Scientist: What surface does this 64-residue minibinder cover?

Colleague: A broad, largely hydrophobic surface of pyroglutamyl-peptidase I from Enterobacterales. The binder's long helix lies against target helices and strands, a shorter helix covers neighbouring loops, and a binder strand pairs with target strands. Structures and outcomes here are computed, not measured, so even plausible effects on binding remain predictions.

Scientist: The target sequence is: MSVVLVTGIELFDGESLNPSWEVARRLDGEQVDGATLVARQLPCVIGRVNPALFQMLTALRSSLVLCLGQAGGRVDITLERVAINIVDARIPDNAGQQPVDEPIFPQRPAGYFSTLPIKAMVRALRRQGIPASVSQTAGTCNCNAIFYGLCHYIASRQPPCAADLSIYPICRRWRRRIPVRPVWRWRPNLTP

The starting binder is: MEEIIELLVRVVLRVIRKLLRYLSGDDDEEDEEEDEEEVERNRRLFRRADSLELKIQAGYVPPR

Predicted structure:
């Protein structure tokens, strides 16, 4: 049986509403195309959120994970492209922590790109009259920290991708993608 | 508010279904035979929302 983990985030900074958890909890136990959805709530505490996520991933052995988050100001569904290895909190978290310009995981990659078809997902939503877009930043607080942790967890568990993975469309990506390259090429040439 | 949450639940379900089909290699499936009435309903509901954003961050964990 395939398990899909859907996470929401606990209330933050005296908020009375967090649609991420309200949506996630309503999905718990649902069946979609033979997969079972399992909802979990992540703490809004830097330093605890990723260990909690990793424990959930390991315990549930889920193959597909959706981490839901929110930001105020716009009515839009965003599919995140990139996570960066930075926490830079503008306000304290629920435990009073406020890291400034610190790595999420020291000495780990600077960032990860999504490996899923985010543009196709945006198009599918737009066809249904749902405003959606690709987001080029999850910010530098809890949402980004969660996404970076998810991507890092996936990268550290990737199977050997050599010759035996021609079945999957992503088999030609042998290693995690690193969006930043050394800048010794002063006139960038976009040849692969 | 409950109308918006219900819509977001349907949005997430649609994303999950799309991803599950993508991962199984069934990406040429036409599940877009959605009627115009539902499209118009979705548009009306989102126009009524003032400031609600849902971020979706997804990943696939390959089997070992």
């Amino acid at each position: 049986m395939s398990v899909v983990l859907v996470t929401g985030i606990e209330l933050f900074d005296g908020e009375s509403l967090n649609p991420s958890w309200e949506v996630a909890r309503r999905l718990d136990g649902e069946q979609v195309d033979g997969a079972t959805l399992v909802a979990r709530q992540l703490p809004c505490v830097i330093g605890r959120v990723n260990p909690a996520l990793f424990q959930m991933l390991t315990a549930l052995r889920s193959s597909l994970v959706l981490c839901l988050g929110q930001a105020g100001g716009r009515v839009d569904i965003t599919l995140e492209r990139v996570a960066i290895n930075i926490v830079d909190a503008r306000i304290p978290d629920n435990a009073g922590q406020q890291p400034v310009d610190e790595p999420i995981f020291p000495q780990r990659p600077a960032g990860y790109f999504s490996t899923l078809p985010i543009k196709a997902m945006v198009r599918a939503l737009r066809r249904q009259g749902i405003p959606a877009s690709v987001s080029q930043t999850a910010g530098t607080c809890n949402c980004n920290a969660i996404f970076y942790g998810l991507c890092h967890y996936i990268a550290s568990r990737q199977p050997p991708c050599a010759a035996d993975l021609s079945i999957y469309p992503i088999c030609r990506r042998w290693r995690r993608r690193i969006p930043v390259r050394p800048v010794w090429r002063w006139r960038p040439n976009l040849t692969p | 508010m409950e109308e918006i949450i219900e819509l977001l639940v349907r949005v997430v379900l649609r994303v999950i279904r799309k991803l599950l089909r993508y991962l199984s290699g069934d990406d040429d499936e036409e599940d877009e035979e959605e009627d115009e009435e539902e499209v118009e309903r979705n548009r009306r509901l989102f126009r009524r929302a003032d400031s609600l954003e849902l971020k979706i961050q997804a990943g696939y964990v390959p089997p070992r």

What does Q57M do in the binder's strand?

Colleague: Gln57 touches target Cys67, Glu80 and Phe147 and hydrogen-bonds to the backbones of Cys67 and Cys143. The variant ranks better and becomes the best design so far. Methionine keeps the Cys67 pairing and trades the Cys143 bond for packing, so this pocket may prefer a nonpolar side chain.

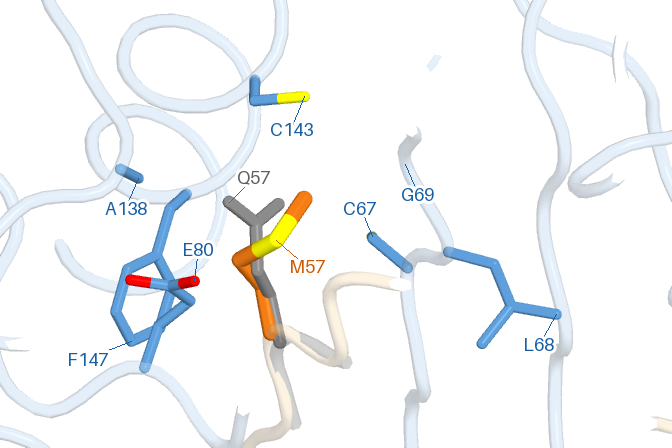
Q57M near target Cys67, Cys143 and Phe147, with the old side chain gray, the new one orange and target residues blue. The close-ups each come from a single predicted structure, whose polar contacts are dashed; the description keeps to bonds found in a majority of the models.

Scientist: And L52R/E53G, in the loop before the strand?

Colleague: Leu52 makes backbone bonds with target Arg74 and Asp76, while Glu53 bonds with Arg74 and touches Ala71. The pair comes out ahead in the prediction and joins Q57M in the best design so far. Arg52 only grazes the target, Gly53 keeps the Arg74 bond, and binder Leu54 and Ile56 gain contacts. Glycine's flexibility may help the strand settle, though neither edit is isolated.

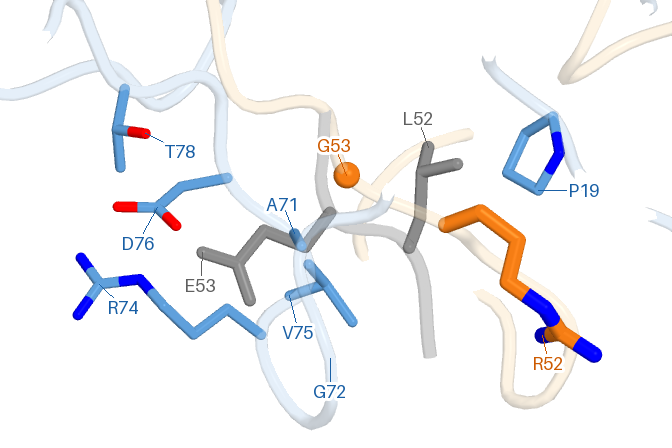
L52R/E53G beside target Ala71, Arg74 and Asp76.

Scientist: What about L13I/E34I?

Colleague: Leu13, on the long helix, touches target Leu27, and Glu34, in a loop, touches target Arg127. The pair is predicted to be neutral and is not kept. Ile13 retains its partner while Ile34 hardly reaches the target, suggesting that the loop contact matters little.

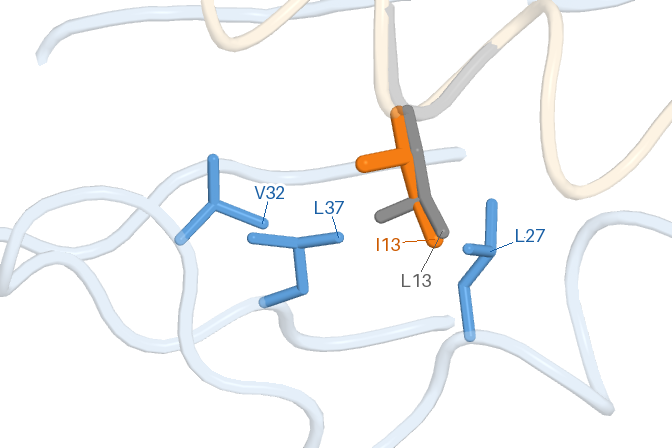
L13I beside target Leu27, Val32 and Leu37.

Scientist: And a charge there, with L13R?

Colleague: This replaces the same leucine against target Leu27. It ranks about the same, so leucine stays. Arginine keeps that contact and adds a salt bridge to target Glu30, whose value may be offset by shedding water and ordering a flexible chain.

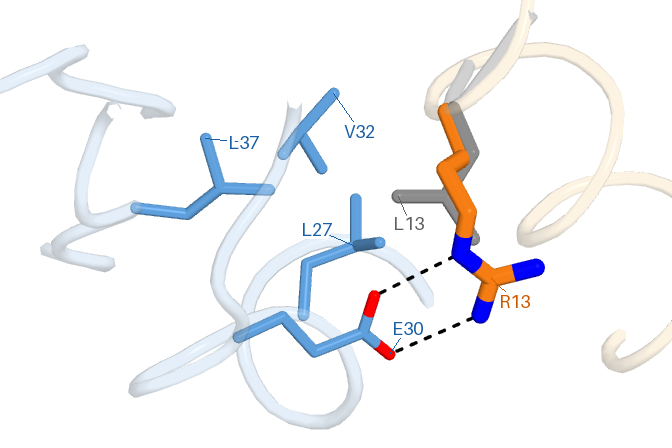
L13R beside target Leu27 and Glu30.

Scientist: How does Y22W fare, farther along the helix?

Colleague: Tyr22 rests against target Pro117. The prediction is essentially unchanged, and the edit is dropped. Tryptophan also reaches target Leu116, but binder Leu23 loses target Leu64, perhaps an even trade.

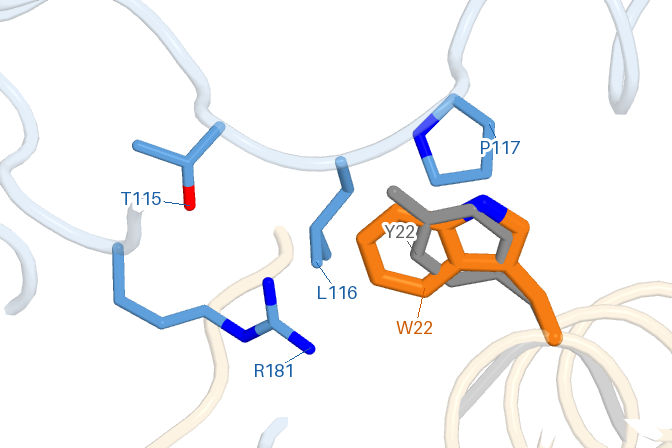
Y22W beside target Leu116 and Pro117.

Scientist: What happens with V11W/G59V?

Colleague: Helix residue Val11 sits among target Ile77, Leu125 and Ile130, and strand residue Gly59 pairs with target Val65. The predicted loss is large. Trp11 gives up Leu125 and reaches target Val75 and Pro131, Val59 meets target Leu150 and Ile154, and binder Val12 loses target Leu68. The added bulk probably disturbs the fit, but either edit could be responsible.

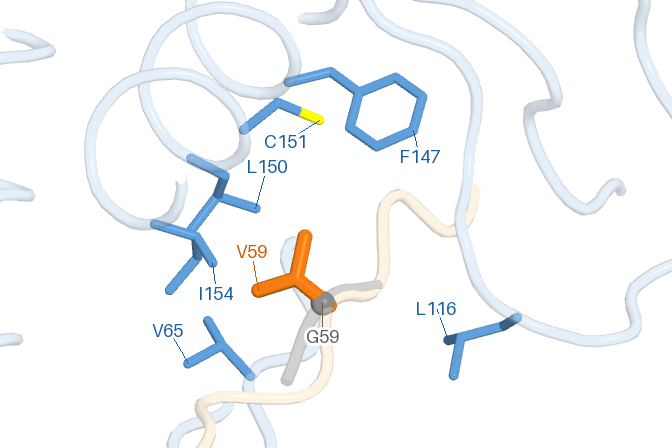
G59V among target Val65, Leu150 and Ile154.

Scientist: And R17K/K18Q, on the long helix?

Colleague: Arg17 touches target Val32, and Lys18 touches target Met121. The variant ties with the best design so far and is set aside. Both contacts survive, and Gln18 adds a hydrogen bond to the backbone of target Ala120, perhaps merely replacing one with water.

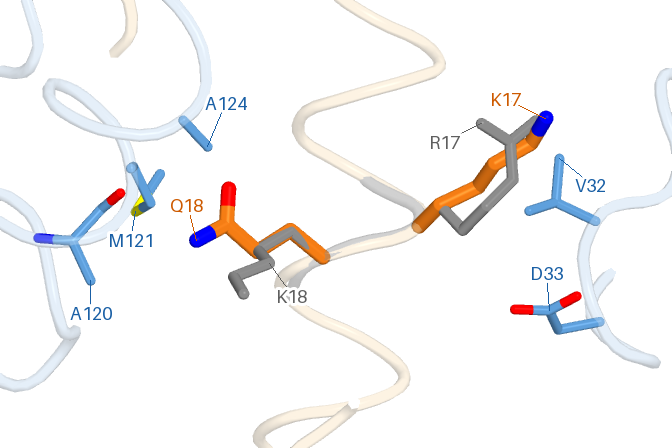
R17K/K18Q near target Val32, Ala120 and Met121.

Scientist: What does V11Y/K55L do?

Colleague: Val11 occupies that hydrophobic patch, while Lys55, on the strand, forms a salt bridge with target Glu80. This comes out behind in the prediction. Tyr11 exchanges target Ile77 for Gln128, and binder Val12 again loses target Leu68. Leu55 touches more of the target but cannot form the bridge. Crowding, the missing charge or both could explain it.

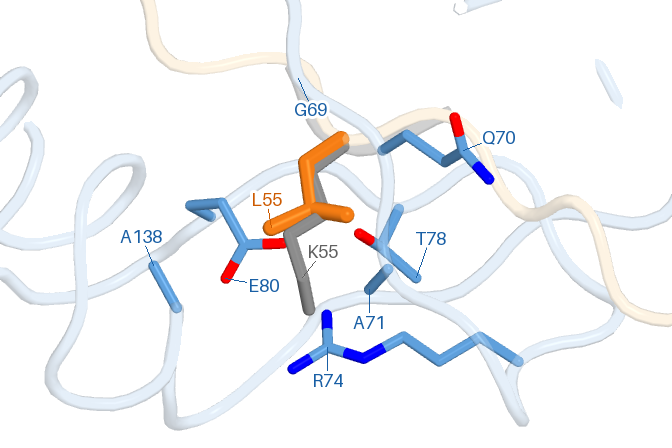
K55L near target Gly69, Arg74 and Glu80.

Scientist: And L54F/A58E, both on the strand?

Colleague: Leu54 lies against target Pro19 and Ser20, and Ala58 against target Leu66. The variant ranks far worse. Phe54 extends to target Val23, Leu68 and Ile77, while Glu58 sits by target Leu66 and Leu116. Placing a charge among leucines is probably costly, and the ring may intrude too, since binder Val12 loses target Val23.

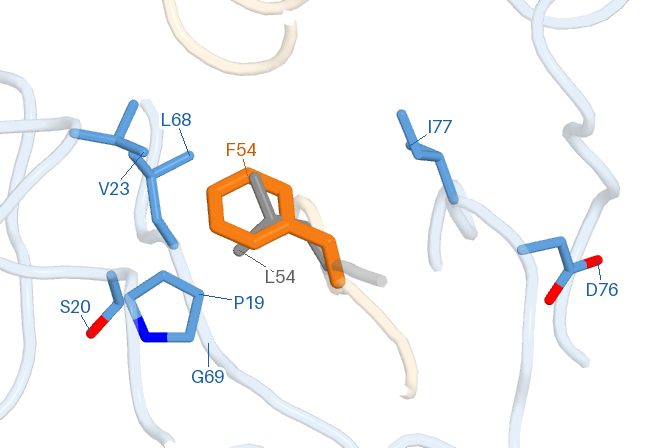
L54F among target Pro19, Val23 and Leu68.

Scientist: What about G53D?

Colleague: Gly53 holds target Arg74 through a backbone bond. The edit is predicted to be deleterious. Aspartate adds hydrogen bonds to the backbones of target Ala71 and Gly72, yet binder Leu54 loses target Pro19. The loop may need glycine's freedom more than extra bonds.

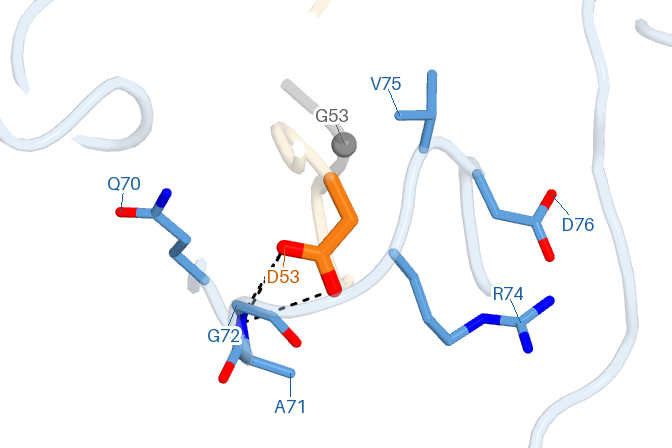
G53D beside target Ala71, Gly72 and Arg74.

Scientist: How about V12I/I16Y, in the long helix?

Colleague: Val12 touches target Val23, Leu27 and Leu68, and Ile16 touches target Val4, Leu37 and Leu66. The pair ranks worse. The modelled helix is repositioned, with Ile12 against target Leu66 and Leu125, and Tyr16 against target Ile77, Ile130 and Pro131. Its original seat probably cannot accommodate the combined bulk.

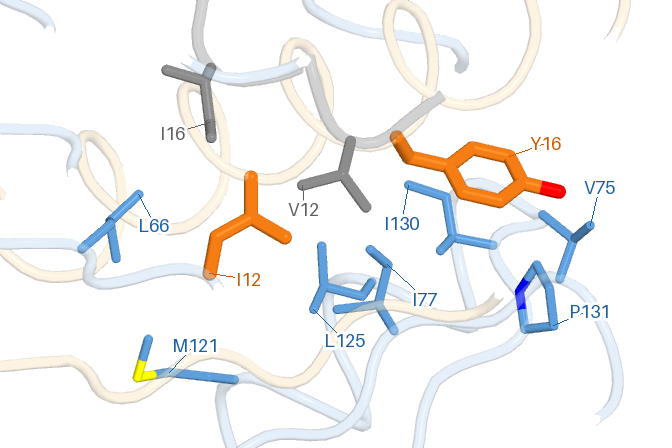
V12I/I16Y near target Leu66, Ile77 and Ile130, with the old binder overlaid on the new pose.

Scientist: And R17K alone?

Colleague: Arg17 leans on target Val32. There is no predicted gain or loss, so arginine stays. Lysine makes the same contact, presumably because both offer a hydrocarbon stem.

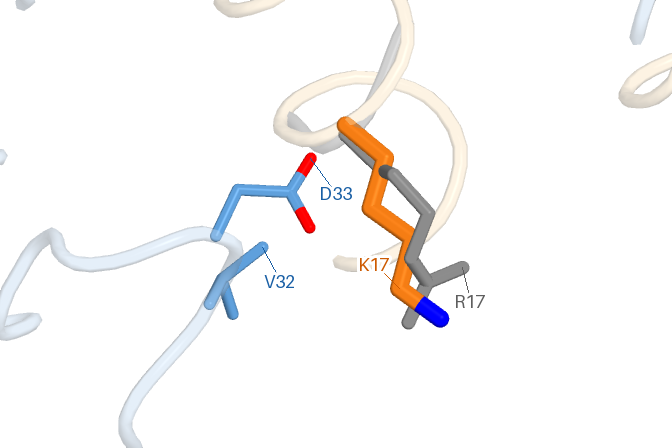
R17K beside target Val32 and Asp33.

Scientist: What does L13M change?

Colleague: Leu13 has target Leu27 as its partner. The variant comes out level and is not adopted. Methionine additionally reaches target Glu30 and Val32, but this position seems indifferent among the side chains tried, all of which cover Leu27.

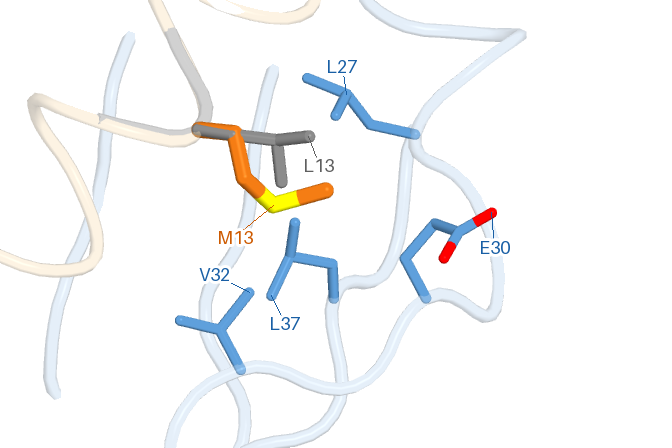
L13M near target Leu27, Glu30 and Val32.

Scientist: And L54F by itself?

Colleague: Leu54 touches target Pro19 and Ser20 and pairs with Asp76 and Thr78. The result is a predicted loss. The ring keeps these contacts and again adds target Val23, Leu68 and Ile77, so contacts alone don't explain it. The larger loss with L54F/A58E suggests that Glu58 carries its own penalty.

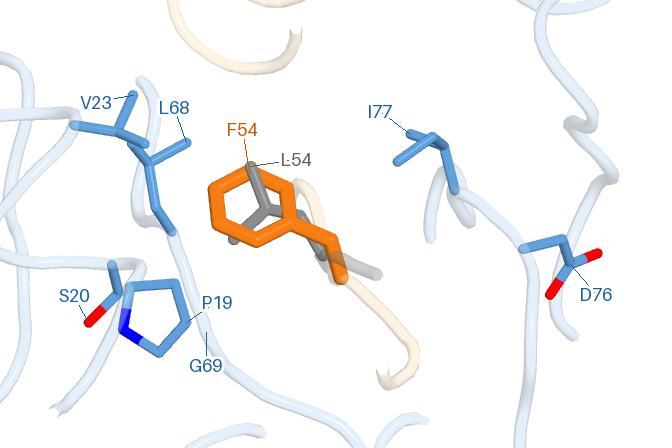
L54F near target Ser20, Val23 and Ile77.

Scientist: What about G53E/K55I?

Colleague: Gly53 bonds with target Arg74, and Lys55 bridges to target Glu80. The variant falls behind the best design so far. Glu53 bonds with target Ala71 instead, the salt bridge disappears, and binder Leu54 loses its pairing with target Asp76. Either edit may unsettle the start of the strand.

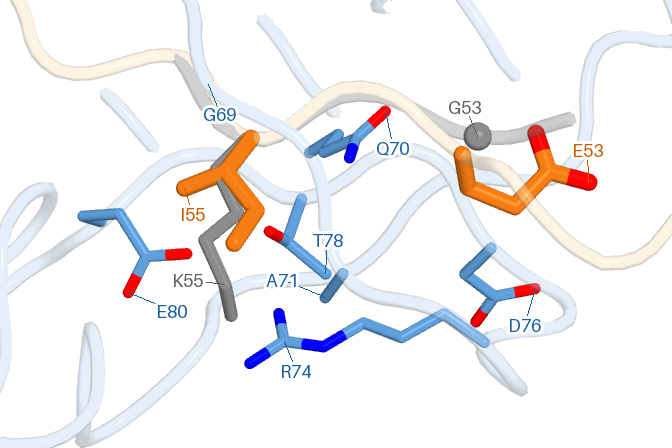
G53E/K55I near target Ala71, Arg74 and Glu80.

Scientist: And L19V, in the long helix?

Colleague: Leu19 nestles among target Leu64, Leu116, Pro117 and Met121. The edit is predicted to be neutral and is left out. Valine keeps all but Pro117, and neighbouring helix residues gain and lose contacts, which may balance out.

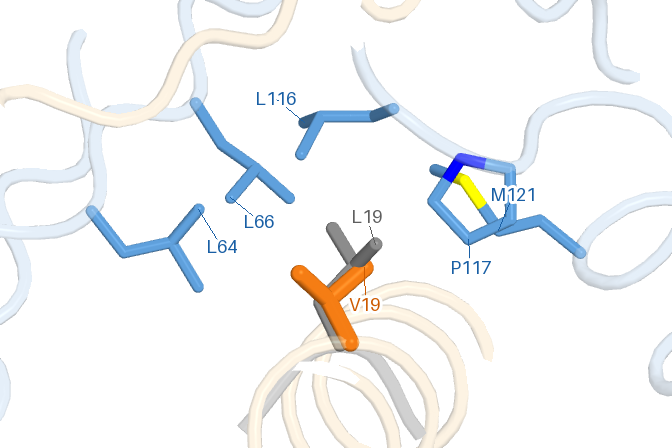
L19V among target Leu64, Leu116, Pro117 and Met121.

Scientist: How does V61I do, just past the strand?

Colleague: Val61 pairs with target Ser63 and touches Ile154. The ranking holds steady, so valine stays. Isoleucine also reaches target Leu57, Val65, Tyr153 and Arg157, while binder Pro62 loses its bond to Arg157, possibly cancelling any benefit.

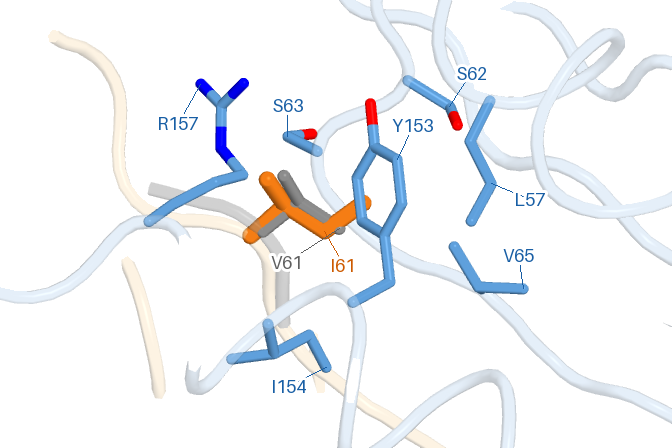
V61I near target Ser63, Tyr153, Ile154 and Arg157.

Scientist: Which design is best overall?

Colleague: The one carrying L52R/E53G/Q57M. It ranks far better than the start, and its interface is predicted with confidence. Its sequence is: MEEIIELLVRVVLRVIRKLLRYLSGDDDEEDEEEDEEEVERNRRLFRRADSRGLKIMAGYVPPR

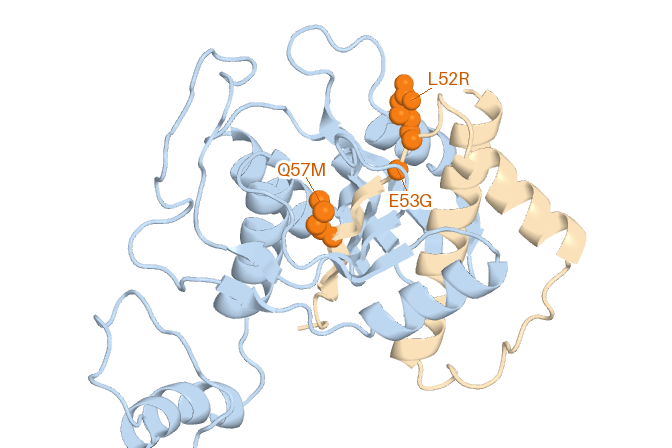
The final complex, with the target pale blue, the binder pale orange and side chains changed by L52R/E53G/Q57M as orange spheres.

Scientist: So what does this target want from a binder?

Colleague: The predictions favor a hydrophobic helix face built on binder Val11, Val12, Ile16, Leu19 and Leu20, supported by Phe46 on the shorter helix, plus a strand whose backbone pairs with the target. Along that strand, they favor leucine at 54, lysine at 55 facing target Glu80, nonpolar Ile56 and Met57, and small residues at 58 and 59, with glycine at 53 leading in. Binder positions 13, 17, 18, 19, 22, 34 and 61 tolerate the edits tried without a predicted gain.

They disfavor aspartate at 53, phenylalanine at 54 and probably a negative charge at 58. On the weaker evidence of paired edits, they also argue against added bulk at 11, 12, 16 or 59 and against removing the charge at 55. Extra contacts alone do not secure a predicted gain, and side chains that leave the helix and strand seated appear to matter more.